Substitutions in a nanobody designed against MutT

The target is the DNA mismatch repair protein MutT from Rhizobiaceae.

Target sequence: MNSAFKPQNDMAGWPPENTVFPVARIDLKVITGDHPFHLNEAAAAQENWKREIASNPALYDGRMIFQHRLEVSEQAVAGEGYVTPFSTFMWWRKHRERGGGFHVFAFPVAVSSDGAIIAIRMAQHTANPGQVYCAAGSMDENDIVDNRCDVEGNMRREVLEETGLDLDVAVAEPGYYATHANRSVTLFRIFRFPWTADEMLEKIRAHMLVDEEKEIDGAVAIRSADPTAHRYSSAMPPILAWFFARAEQL

Starting nanobody, numbered sequentially along the chain: EVQLVESGGGLVQPGGSLTLSCAASGFTSNNIAMAWYRQAPGKKRELVAGIDSSGSAYYMDSVKGRFTISRDNAKNSVYLQMNSLRAEDTAVYYCAAVGLDDTELRDYWGQGTLVTVSS

Predicted structure:
Amino acid sequence: MNSAFKPQNDMAGWPPENTVFPVARIDLKVITGDHPFHLNEAAAAQENWKREIASNPALYDGRMIFQHRLEVSEQAVAGEGYVTPFSTFMWWRKHRERGGGFHVFAFPVAVSSDGAIIAIRMAQHTANPGQVYCAAGSMDENDIVDNRCDVEGNMRREVLEETGLDLDVAVAEPGYYATHANRSVTLFRIFRFPWTADEMLEKIRAHMLVDEEKEIDGAVAIRSADPTAHRYSSAMPPILAWFFARAEQL
Amino acid sequence: EVQLVESGGGLVQPGGSLTLSCAASGFTSNNIAMAWYRQAPGKKRELVAGIDSSGSAYYMDSVKGRFTISRDNAKNSVYLQMNSLRAEDTAVYYCAAVGLDDTELRDYWGQGTLVTVSS
């Protein structure tokens, strides 16, 4: 009887999973060439892609930035990523326990003037159907500046495209935070808007009415850390627990 | 149960007119925004016109001046008057609504009504 192989050395020293910690610096380099996982798994990824589009024809095999090496601590989140087909990422995502890569997402945590977190619900035709989280999307070639991921620019673009909200209206709290689980790292920053939750939802409604991409089919105002209140993406419960515990002390 | 039911589609000659209707039911409030979308064969679904709860309307450029969206809040209905129809207006037309109940937005769609503009 053989034990399962567990590749653990490439996360040595990372903070505990599902905890929130501050991050002093972000340095996500983009390397020219093909991701090593893609070189090894492209054929299997394409076979899986046939099954993915058969069940969801709206999926698009675009190009995204997929991490290969990643170091995570309170001092830095630093990595080496590659422009990679989305089909390869989807294949990796099915079998994260096998290793070979990491995913980095960036969450703009939009906070209303009356203290709610404003989140979106992903439409059924997307890669994350029905999930509730902060407006966010994979980093892609449009997010590369000086061979690095422009995390703030990605957050600004995705919030605007998905919700119509302009992050420049908000006051950004200083610094970034992160949480991680299952080889995925969520970077986040808090953006405090000058509007109540009701006013923010009205602005999102106006956007949803005219948005032809329809990547979202809803939005919610979150006022508690209850992890069962919505079908949250896995990064949301740690962020909510941290945010609302901190808010009670203020 | 929320339902959007479209009607008024059909076959029409170029230069002709049609009125589409969308009846909304099952909403707990009249605080809804409504729109018409269309999808031609082999094309992406696109916005045609929208109207918010206050009656402010928006139109895609290609239909501006030819189409008019209106609403009757007493009946929870929205209408699309389509004039000077062209072959490129042939599509399935969908009614959409975005409702705000308490602290949650939700998107709703009808089943669609076919408009054929044939010379």

All structures and outcomes here are computed predictions, and none has been checked by experiment.

The first candidate carries R106->Y in the nanobody's CDR3 and is strongly disfavored by the calculation. R106 lies near the target's R121, so removing its positive charge might seem useful, yet the tyrosine variant cannot be placed reliably on the target. The contacts do not explain why. The starting design remains the template, the best design so far, on which the next candidate is built.

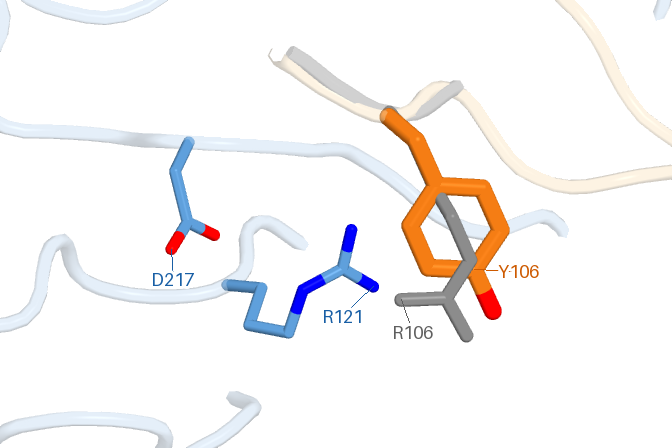
R106->Y near target R121 and D217, with the old side chain gray, the new one orange and target residues blue. Here and below, any dashes link polar atoms that lie close in one sampled model; the discussion ignores those that don't recur across predictions.

In CDR1, N31->Y is predicted to impair binding severely. N31 hydrogen bonds to the target's R205, partly through backbone atoms, whereas tyrosine yields no dependable model of the complex. A bulky ring probably cannot reproduce the small amide's bonding geometry, and N31 stays.

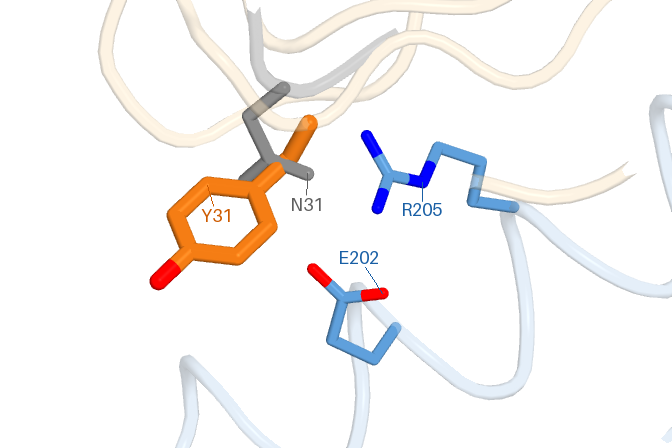
N31->Y overlaid on the template's pose, with target E202 and R205.

The CDR3 pair L105->F and R106->W is expected to hurt badly. In the template, L105 nestles among target L201, I204, R205 and M208 and forms a backbone hydrogen bond with A219. With both aromatic residues present, the binding mode becomes uncertain. Crowding is plausible, although neither substitution can be blamed alone.

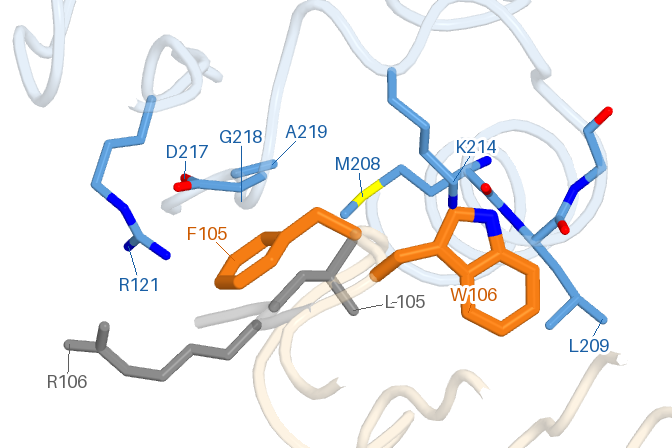
L105->F and R106->W overlaid on the template's pose, with target residues including R121, M208 and A219.

Combining T103->D with E104->D, also in CDR3, is predicted to destabilize the complex greatly. T103 pairs its backbone with target A221, while E104 forms a salt bridge to R121 and rests against V220. No convincing complex emerges for the variant. Aspartate at 104 keeps the charge but may be too short to reach R121, though this pair cannot separate the two effects.

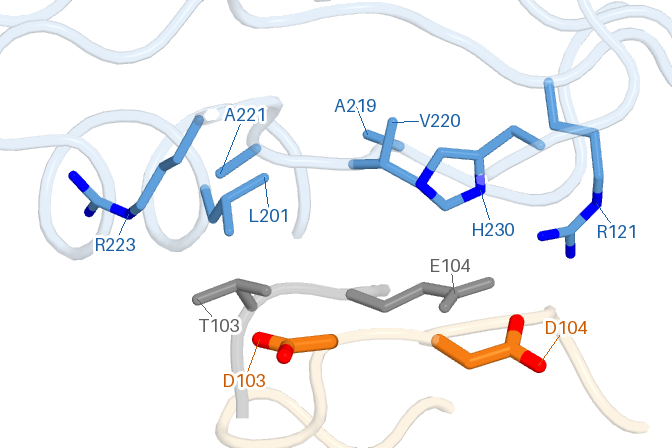
T103->D and E104->D overlaid on the template's pose, with target R121, V220, A221 and R223.

The next candidate joins Y58->I in CDR2 with T103->D and is favored by the calculation. Y58 only grazes target V210, whereas isoleucine packs against it. D103 keeps the backbone bond to target A221, adds packing there and forms a salt bridge with R223, which may outweigh its proximity to the negative D198. Neither substitution is tested alone, and both enter the template. Since D103 is acceptable here, E104->D becomes the likelier cause of the previous result.

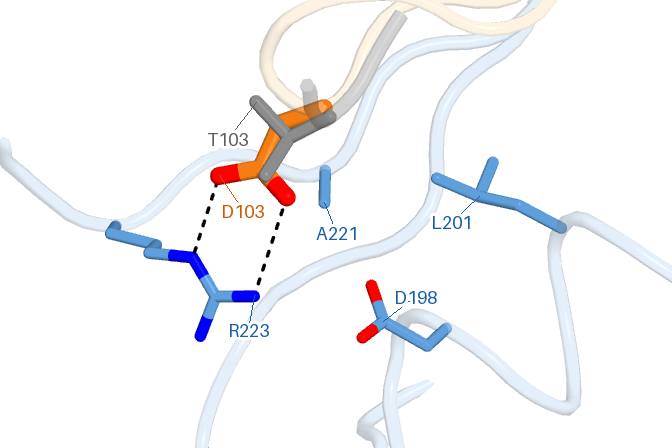
T103->D with target D198, L201, A221 and R223.

With M34->L in CDR1, predicted binding is essentially unchanged. Both residues make only marginal contact with target L209, so this exchange of hydrophobic side chains probably alters little at the interface. The template keeps M34.

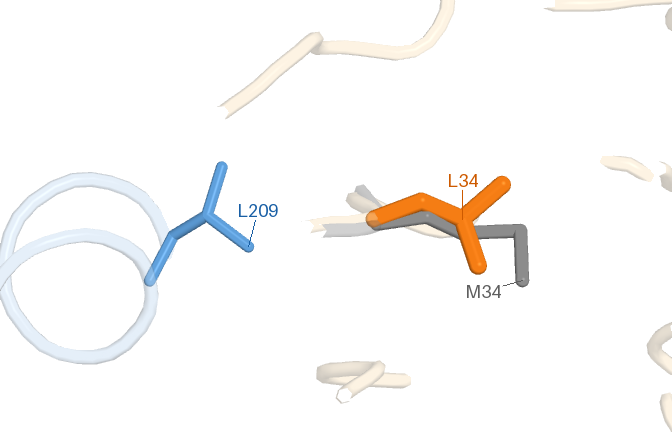
M34->L beside target L209.

The calculation strongly disfavors D103->L. Leucine removes the charge near target D198, but it cannot form the salt bridge to R223, and the variant has no trustworthy placement. Lost charge may be only part of the reason, since neutral threonine supports a modelled complex in the starting design. The position seems to suit a small polar side chain.

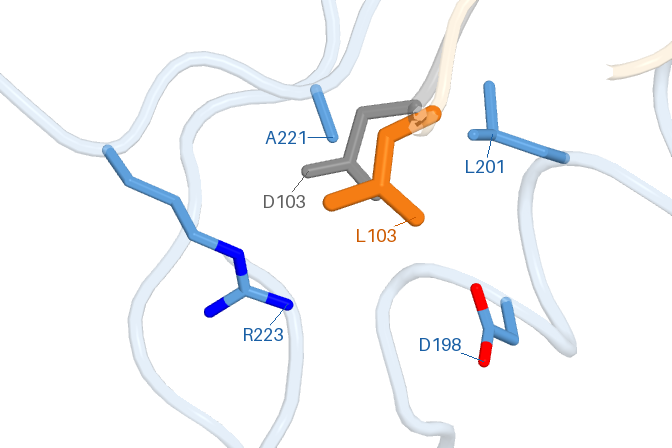
D103->L with target D198, L201, A221 and R223.

Introducing two prolines, E104->P and L105->P, is expected to hurt greatly. The side chains that meet target R121 and the helix around I204 are both replaced, and the model settles on no clear arrangement. Proline also restricts the backbone and lacks an amide hydrogen, so it may disrupt the pairing of residue 105 with target A219.

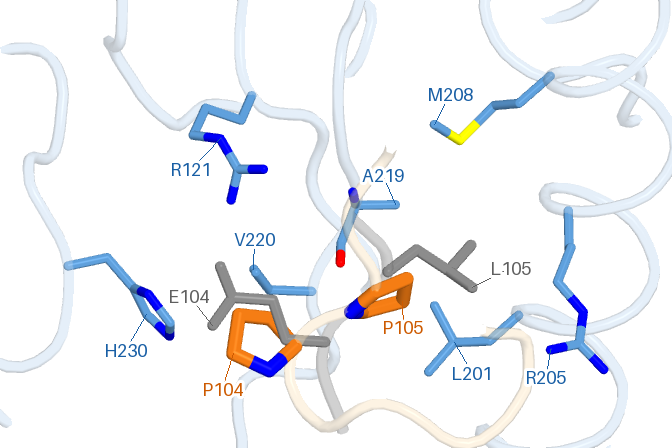
E104->P and L105->P overlaid on the template's pose, with target R121, M208, A219 and V220.

G99->Y together with E104->R is predicted to impair binding sharply. G99, in CDR3, has no persistent target contact, and the variant gives no reliable complex to inspect. Arginine at 104 would turn attraction to target R121 into repulsion, while tyrosine could disturb a loop shape that needs glycine. Either or both may be responsible.

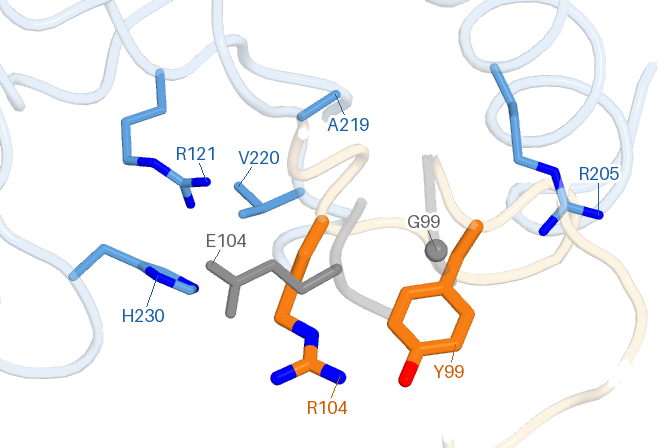
G99->Y and E104->R overlaid on the template's pose, with target R121, R205 and V220.

Another CDR3 pair, L100->D and D103->R, is predicted to destabilize the complex, though less drastically. Position 100 trades packing against target L201 for a salt bridge with R205. R103 loses the aspartate's contacts with target A221 and R223, perhaps because the two arginines repel. The nanobody also loses a hydrogen bond from N31 to R205 and the packing of L105 against L201. The new salt bridge apparently does not cover these costs, and the template stands.

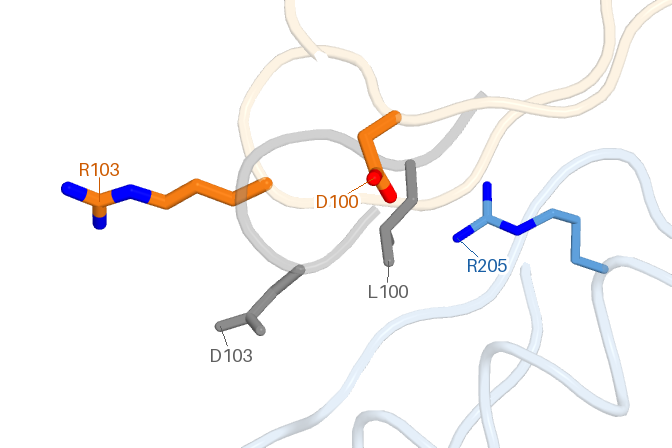
L100->D and D103->R with target R205, the template overlaid on the candidate's pose.

A35->K in CDR1 is heavily disfavored by the calculation. Lysine still touches target L209, as alanine does, but the nearby framework loses contacts. Y37 gives up its hydrogen bond to the L209 backbone and its packing against E212, and L47 loses its backbone bond to E212. The long, charged side chain probably shifts this face of the nanobody, so A35 is retained.

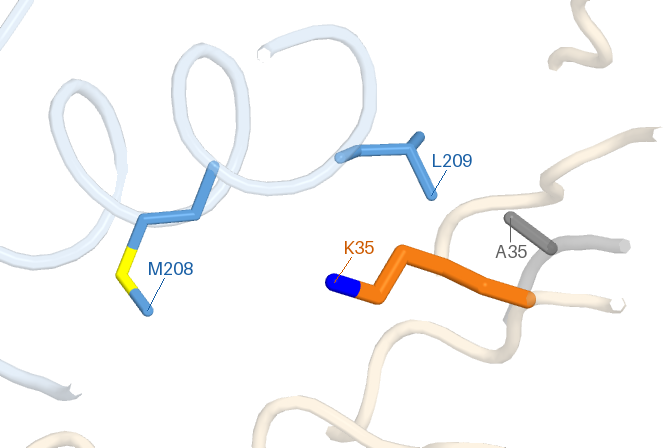
A35->K with target M208 and L209.

For L105->G, the calculation predicts a large destabilization. Glycine leaves no side chain to fill the space among target L201, I204, R205 and M208, and no well-defined complex results. It could in principle still bond to the A219 backbone, which suggests that leucine's hydrophobic bulk, or its restraint on loop flexibility, is what matters.

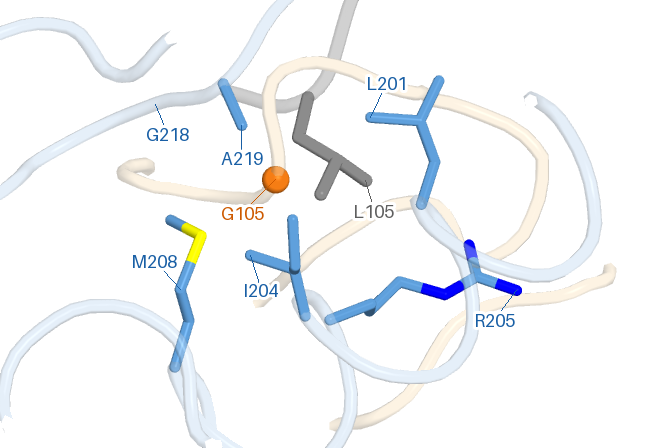
L105->G overlaid on the template's pose, with target L201, I204, R205, M208 and A219.

D107->E in CDR3 is predicted to improve binding. Glutamate preserves the salt bridge to target K214, the backbone bond to D217 and the packing against M208 and D217. It also packs against K214, plausibly thanks to its extra methylene. Elsewhere, nanobody V98 gains a backbone hydrogen bond to R205, although some packing is lost, including V98 against L209 and L105 against M208. E107 joins the template.

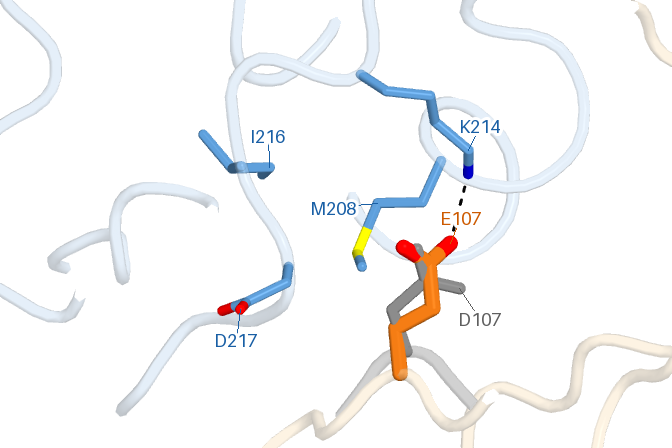
D107->E with target M208, K214, I216 and D217.

Near the start of CDR3, V98->Y is expected to help. Tyrosine keeps valine's backbone bond to target R205 and its packing against R205 and M208, while also reaching L209 and hydrogen bonding to K214. A ring with a polar tip seems well suited to a hydrophobic patch bordered by lysine. Neighboring contacts adjust: nanobody I58 moves from V210 to L209, A33 leaves L209, and L105 regains M208 but loses L201. Y98 is kept.

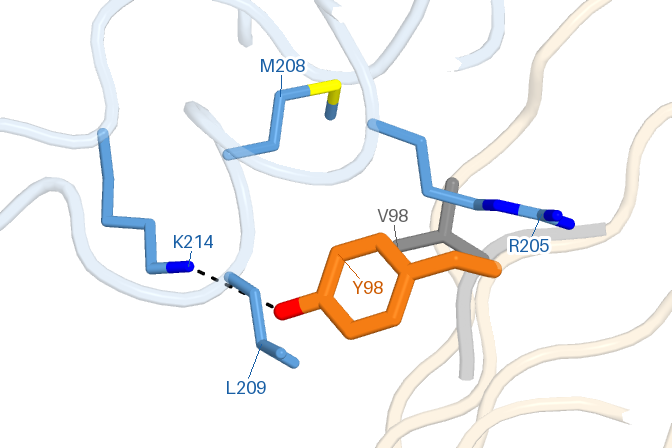
V98->Y with target R205, M208, L209 and K214.

The best design overall carries Y58->I, V98->Y, T103->D and D107->E. The calculation favors it strongly over the start and models its interface with confidence.

Final sequence: EVQLVESGGGLVQPGGSLTLSCAASGFTSNNIAMAWYRQAPGKKRELVAGIDSSGSAIYMDSVKGRFTISRDNAKNSVYLQMNSLRAEDTAVYYCAAYGLDDDELREYWGQGTLVTVSS

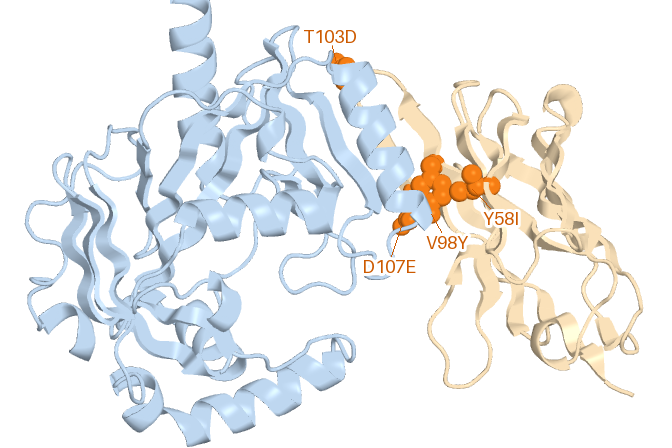
The final complex, with the target pale blue, the nanobody pale orange and side chains that differ from the start as orange spheres.

Against this target, the predictions favor a CDR3 whose backbone at 103, 105 and 107 pairs with target A221, A219 and D217. Acidic side chains along this stretch meet the target's positive charges: D103 with R223, E104 with R121, and E107 with K214, where glutamate is preferred to aspartate. The target helix from L201 to L209 is best covered by hydrophobic groups, supplied by nanobody L105, L100, Y98, I58 and L47. Hydrogen bonds from N31 to R205, and from Y37 and Y98 to K214, border this packing.

The predictions also favor keeping asparagine at 31, a small residue at 35 and arginine at 106, despite its positive neighbor on the target. They argue against leucine at 103 and glycine at 105. Less certainly, because the evidence comes from paired substitutions, they disfavor arginine at 103, shortening or reversing the charge of E104, and prolines in the stretch that pairs with the target's backbone.